# Changing a minibinder against a Cellulomonas DUF306 protein

The surface covered by this 71-residue minibinder was a helix rich in aromatic side chains, together with its neighbouring loops, on a DUF306 domain-containing protein from Cellulomonas. All structures and binding outcomes here came from computation, not from experiments.

Target sequence: MRAGARAHGIRRAVRAGGAAATVLVVAACGTDSEAGFGMPTQQSVGQVPGERSDVEGVLRVEANGCFTLELDDGTRPWVVWPAGTTMDAEAAVLGTTRATDGDRLAGRGVLVDASALPGWENADSYAHAFGAFCDAEAVGVVALDEVDRR

Starting binder: NEFKKKVKKMTIEELLKDIRRLFREMYELDRRIQENPGTEEAEEAKKKFRKLNREFRFYHEEFKRREREAQ

Predicted complex (target, then binder):
Amino acid sequence: MRAGARAHGIRRAVRAGGAAATVLVVAACGTDSEAGFGMPTQQSVGQVPGERSDVEGVLRVEANGCFTLELDDGTRPWVVWPAGTTMDAEAAVLGTTRATDGDRLAGRGVLVDASALPGWENADSYAHAFGAFCDAEAVGVVALDEVDRR
Amino acid sequence: NEFKKKVKKMTIEELLKDIRRLFREMYELDRRIQENPGTEEAEEAKKKFRKLNREFRFYHEEFKRREREAQ
């Protein structure tokens, strides 16, 4: 492991002062988005509608970098992660949970068609563009409210 | 055409890296559009999103072409 990240001048962008702190967050330099590439996320629990259920399967990282969850029935829906999930290399990171290809995941969420994603009808939406890249119309979507590695 | 020609010369790793960058930018623009509906800032964000989405479609078509060749 090499210590390359230190050179970026990363700062805890904090509390330099009351209401002005929100402006500093907008101007935060060099901060990587937690919801950047590889990590389509729900912005809040339940954003993707549907009946919640327990979900369990094996995380797969597809050749194009998309995360899918291989379910016991052999289907591999595209994963939409809980809010706050980030990507580190080819791993999904949420809190203390770190998951990569081949890890078994368990959690709660919803299994839906791509058309249930908020904004799907608009071809110039994030959900449509990312879902199309990850073949969500063909494989479906599992939107996770919570998840942990077993 | 120049962009499409450039895309065809990229390695898979380069292609995915650029797609990742595009999706990061598109995510932020989509968030601004949703949070500030009806503003001039939202309209500018929509225009920028469409431009990036067109670039993404070139990357996506090339990725799909290479998948077909690997079949």

The target helix presented Y126, A129, F130 and F133, while the loops supplied another aromatic ring, F37, the polar N64 and the acidic D124. The binder met them with its second and third helices. From helix 2, F23 lay against target F37, A129, F130 and F133, I19 met target F133, and Y27 and D30 met target Y126. From helix 3, F56 and H60 added to the packing around target F133, while N53 and R57 made polar contacts with target D124.

A script chose the changes, all of them in the binder. Each candidate was built from the working design, meaning the best so far, and compared with it.

1. F23→Y/R24→K/F49→I/F56→M ranked far worse than the start. Three binder phenylalanines were replaced at once: F23 among the target's aromatic rings, F49 against target D124, S125 and Y126, and F56 over target A129 and F133. The candidate could not be placed reliably on the target, so its new contacts were unknown. Disturbed aromatic packing was a plausible cause, but no single change could be blamed.

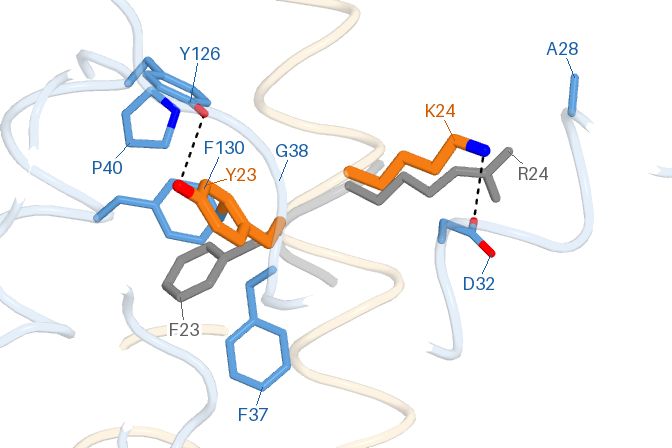
F23→Y and R24→K near target F37, G38, Y126 and F130, with old side chains in gray, new ones in orange and target residues in blue. Throughout, dashed lines are the polar contacts of just the one model drawn; the text goes by what most predictions agree on, which may be fewer bonds.

2. With Y27→G, predicted affinity increased. The tyrosine in helix 2 had rested against target Y126, which the glycine only grazed, and a backbone hydrogen bond appeared between binder F23 and target Y126. Glycine usually costs a helix some stability, but removing the bulky ring may have let the target's tyrosine settle closer to the binder's main chain. This candidate became the working design.

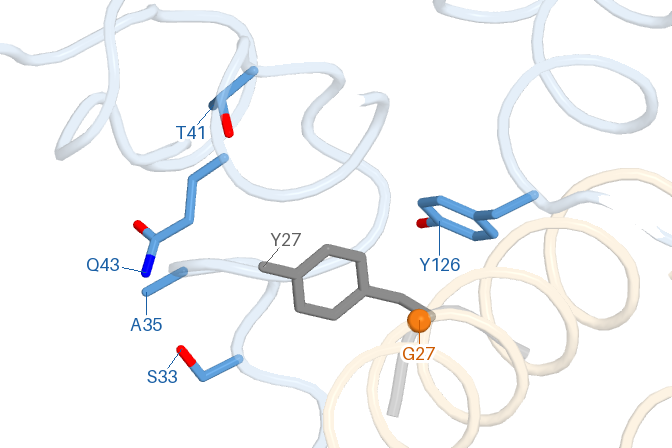
Y27→G with target S33, A35, T41, Q43 and Y126.

3. F23→L left the ranking about the same. Leucine kept the contacts with target A129, F130 and F133 and the backbone hydrogen bond to Y126, and also reached target F37. Elsewhere, binder L16 gained target F133 and binder R20 bonded to the backbone of target N64, while binder R50 lost target D124. A branched hydrophobic side chain could apparently stand in for the ring, but the working design kept F23.

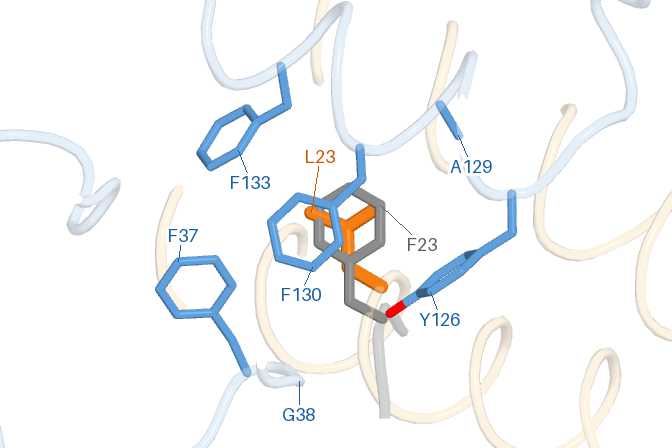
F23→L among target F37, Y126, A129, F130 and F133.

4. E25→Q made no appreciable difference to predicted affinity. Neither the glutamate nor its neutral counterpart kept up a contact with the target from this position in helix 2, which probably explained why the charge mattered little. The change was dropped.

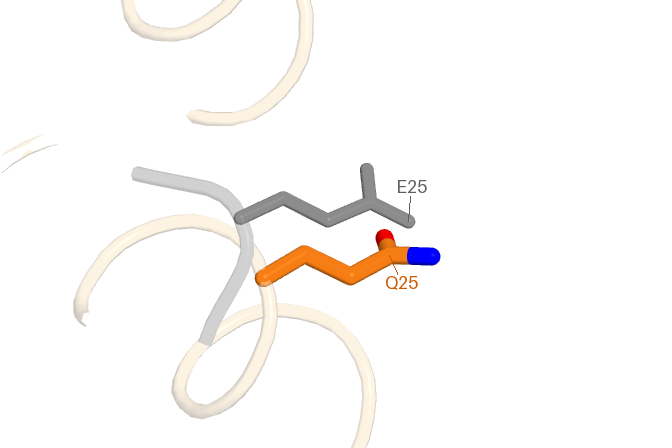
E25→Q, with no target residue near enough to show.

5. The candidate carrying K46→R ranked about level with the working design and was not kept. The swap preserved a positive charge in helix 3, and neither side chain engaged the target consistently.

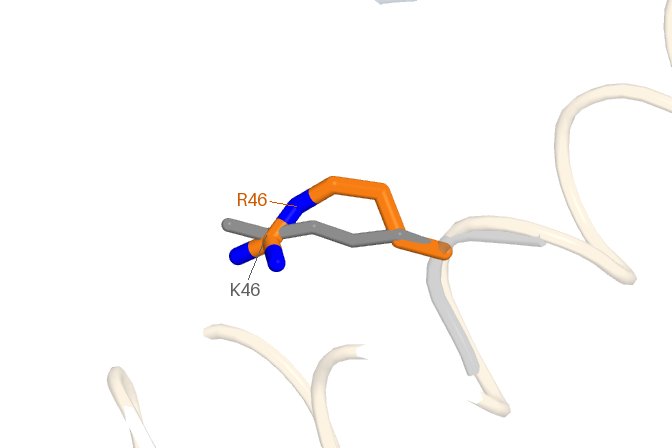
K46→R, with no target residue within drawing range.

6. Predicted affinity held steady with R20→K. In the working design, this arginine in helix 2 only brushed target N64 and G65, and the lysine found no lasting partner. There seemed to be little to lose in so light a contact, and R20 stayed.

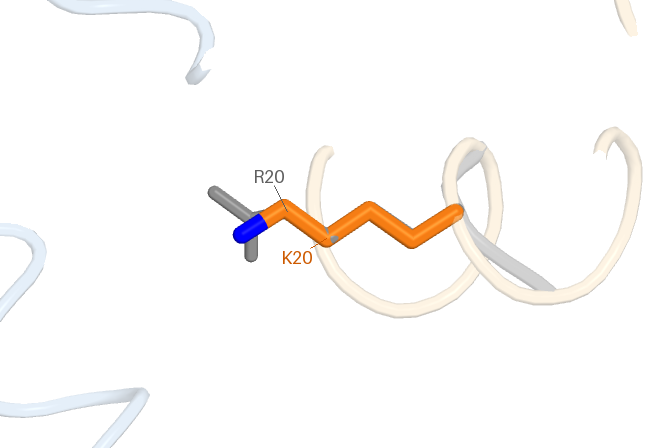
R20→K, with the old binder overlaid on the new pose and no target residue close enough to draw.

7. I19→M/R24→W/E28→W/H60→V brought a large decrease in predicted affinity. Binder M19 and V60 still met target F133, but the valine lacked the histidine's contact with target A132. Neither tryptophan settled on the target, where R24 had at least skimmed a loop. Binder F23 also lost target A129 and its backbone hydrogen bond to target Y126, suggesting that the changes together loosened the central packing.

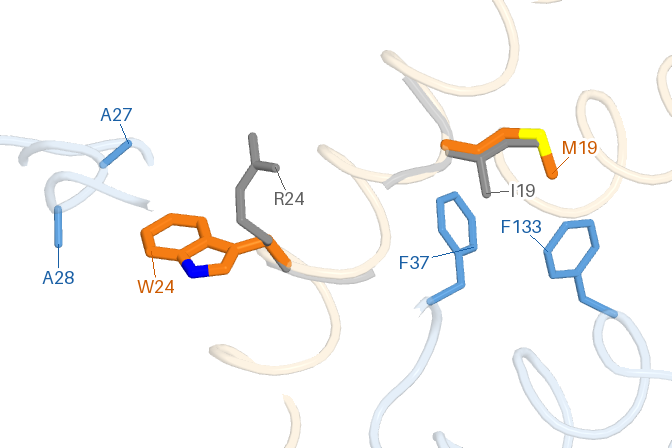
R24→W and I19→M near target A27, A28, F37 and F133, with the old binder overlaid on the new pose.

8. G27→M ranked worse. Methionine made more contact than glycine, lying against target S44 and Y126, yet binder F23 lost its backbone hydrogen bond to Y126 and binder H60 lost target A132. Both tyrosine and methionine had now fared worse than glycine here, and both lacked that bond. The likely lesson was that bulk at position 27 obstructed a close fit.

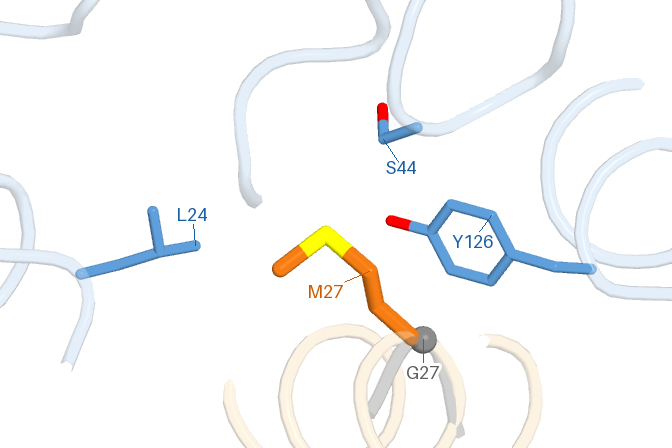
G27→M beside target L24, S44 and Y126, with the old binder superimposed on the new pose.

9. Predicted affinity decreased with I19→L/F56→H/R57→H/H60→A. Binder R57 had formed a salt bridge with target D124, which the shorter, mostly neutral histidine did not replace. Positions 19, 56 and 60 all still reached target F133, but H56 put a more polar ring on a hydrophobic surface, and A60 no longer met target A132. The lost charge pair, the altered packing or both could have been responsible.

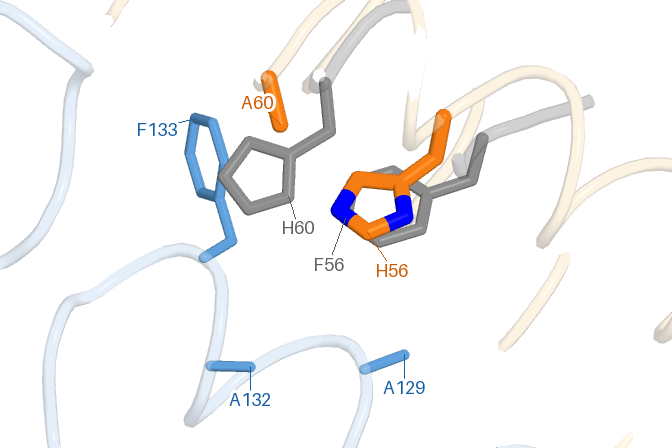
F56→H and H60→A facing target A129, A132 and F133.

10. E28→P ranked below the working design. Neither residue held a contact with the target, and the shifts elsewhere offered no clear explanation: binder L16 gained target F133, and binder R50 lost target D124. Proline cannot donate a helical backbone hydrogen bond, so it may have distorted helix 2, especially next to G27.

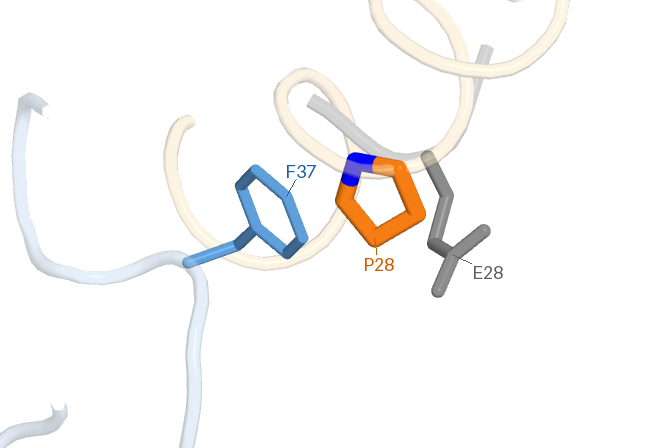
E28→P with target F37.

11. After F49→M, the ranking was essentially unchanged. The phenylalanine in helix 3 had spanned target D124, S125 and Y126, whereas methionine kept only Y126. Binder N53 moved its hydrogen bond with target D124 to that residue's backbone and also packed against it. Binder F23 lost its backbone bond to target Y126, so that bond alone did not appear to decide the ranking. F49 was retained.

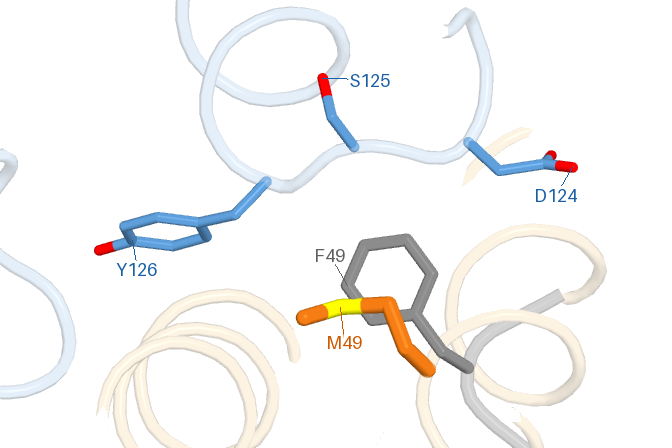
F49→M alongside target D124, S125 and Y126.

12. L16→G/R20→L/G27→L/H60→I sharply decreased predicted affinity. Binder L16 had leaned on target N64, with R20 lightly touching the same spot, and binder H60 had covered target A132 and F133. No dependable pose emerged for the replacements. Losing the side chain at 16 and restoring bulk at 27 were reasonable suspects, though their effects could not be separated from the rest.

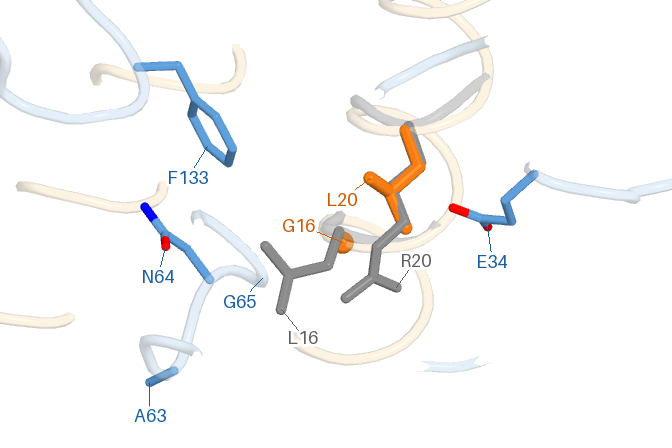
R20→L and L16→G near target E34, A63, N64, G65 and F133, with the candidate placed on the earlier design's pose.

13. F23→W/M26→F/G27→A/D30→V ranked much worse. The tryptophan kept target F130 but gave up A129, F133 and the backbone bond to Y126, meeting target G38, G65 and M87 instead. Binder F26 and V30 stayed on target Y126, with F26 adding target F130, while binder A27 made only glancing contact. New salt bridges, from binder R20 to target E90 and binder K64 to target D135, did not rescue the candidate. Tryptophan may have been too large for the phenylalanine's site, although it was never tried alone.

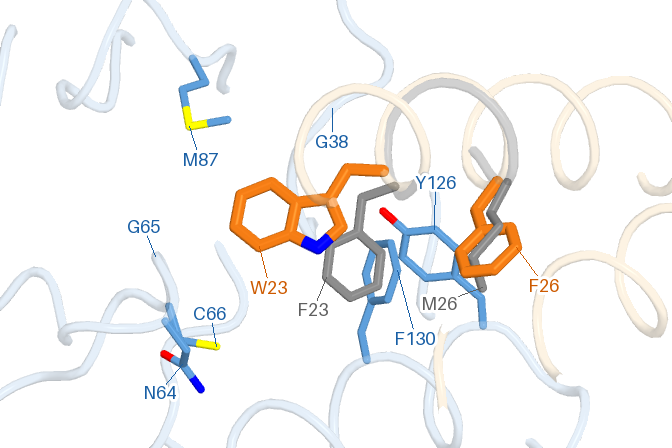
F23→W and M26→F among target G38, G65, M87, Y126 and F130, with the old binder overlaid on the new pose.

14. For L16→F/F23→Y/E28→D/H60→Y, predicted affinity fell steeply. The pose shifted, and binder Y23 lay against target G38, Y126 and F130, without the old contacts to A129 and F133 or the backbone bond. Binder F16 kept target N64, Y60 kept target F133 but not A132, M26 gained target F130, and D28 stayed off the interface. Both candidates containing Y23 fared badly, perhaps because a hydroxyl suited this hydrophobic site poorly, but both carried other changes.

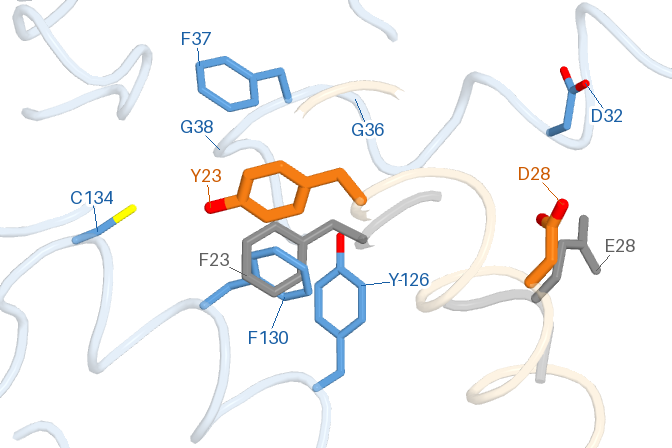
F23→Y and E28→D near target G36, F37, G38, Y126 and F130.

15. R20→K/R31→Q/E35→D/F63→Y ranked better. Where the arginine had brushed target N64 and G65, the lysine lay against target F37, whose ring could suit its long hydrocarbon stem. Binder Q31 picked up a faint contact with target Q43, D35 remained off the interface, and Y63 kept the phenylalanine's contact with target N64. Meanwhile, binder F49 lost target D124, and binder N53 lost its bond to the backbone of target A123. Since R20→K alone had been neutral, the gain presumably came from the other changes or the combination. All four entered the working design.

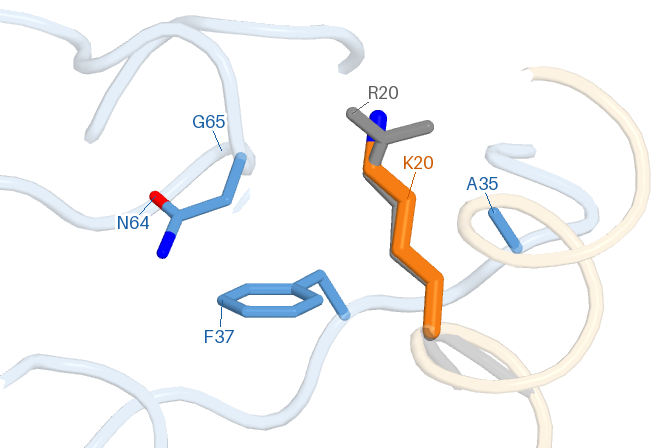
R20→K with target A35, F37, N64 and G65, the old binder superimposed on the new pose.

16. E25→Q, tried on the new working design, again left predicted affinity about the same. Position 25 still had no stable partner on the target. The contacts of binder F49 with target D124 and binder N53 with the backbone of target A123 returned, suggesting that neither counted for much. The change was not adopted.

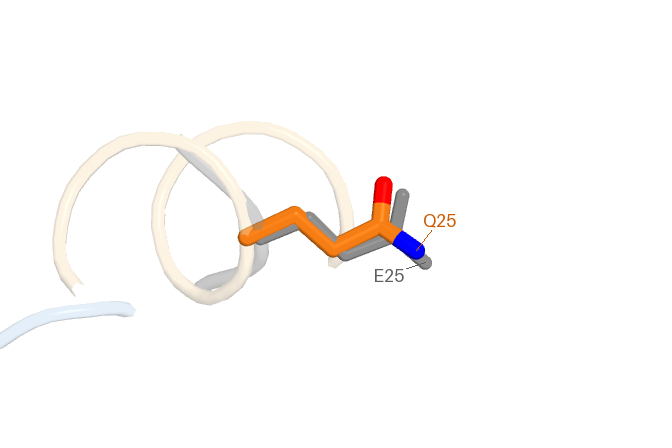
E25→Q, with no target residue close enough to appear.

17. E61→K ranked roughly even with the working design and was set aside. Although it reversed a charge next to binder H60 in helix 3, neither side chain made lasting contact with the target, which probably accounted for the tolerance.

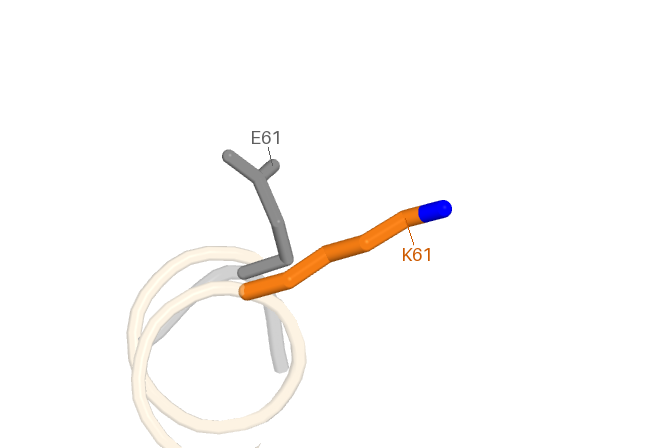
E61→K, with no target residue near enough to draw.

The best design overall was candidate 15, which carried R20→K/Y27→G/R31→Q/E35→D/F63→Y relative to the start. It ranked better than the starting binder, and its interface was predicted with confidence.

Final binder: NEFKKKVKKMTIEELLKDIKRLFREMGELDQRIQDNPGTEEAEEAKKKFRKLNREFRFYHEEYKRREREAQ

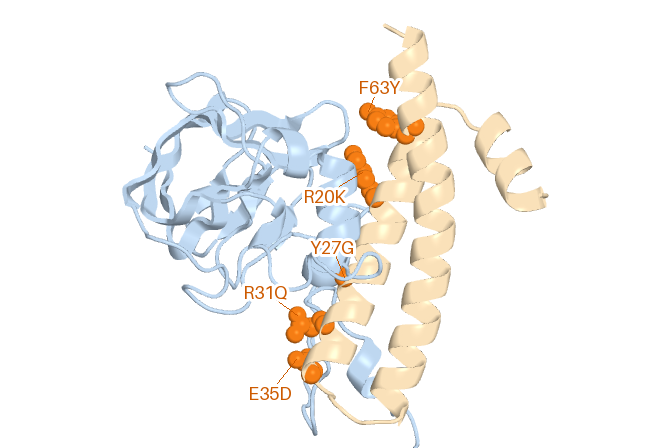
The whole final complex, with the target in pale blue, the binder in pale orange and side chains that differ from the start as orange spheres.

The predictions favored a binder that covered the target's aromatic helix with hydrophobic side chains. Binder F23 sat at the centre, against target F37, A129, F130 and F133, and leucine served about as well. Binder I19, F56 and H60 surrounded target F133. Around target Y126, the preferred arrangement was packing from binder M26, D30 and either phenylalanine or methionine at 49, with glycine leaving room at 27.

At the loops, the best-ranked design held target D124 with a hydrogen bond from N53 and a salt bridge from the positively charged R57. Binder L16 and Y63 met target N64, K20 met target F37, and R24 met target G36. None of these was shown to be individually necessary. Away from the interface, binder positions 25, 46 and 61 tolerated the polar or charged swaps tried.

The predictions most directly disfavored bulk at binder position 27 and proline at 28. Evidence from combined changes also argued, less firmly, against tyrosine or tryptophan at 23, and against giving up the R57 salt bridge or reworking several residues around target F133 at once.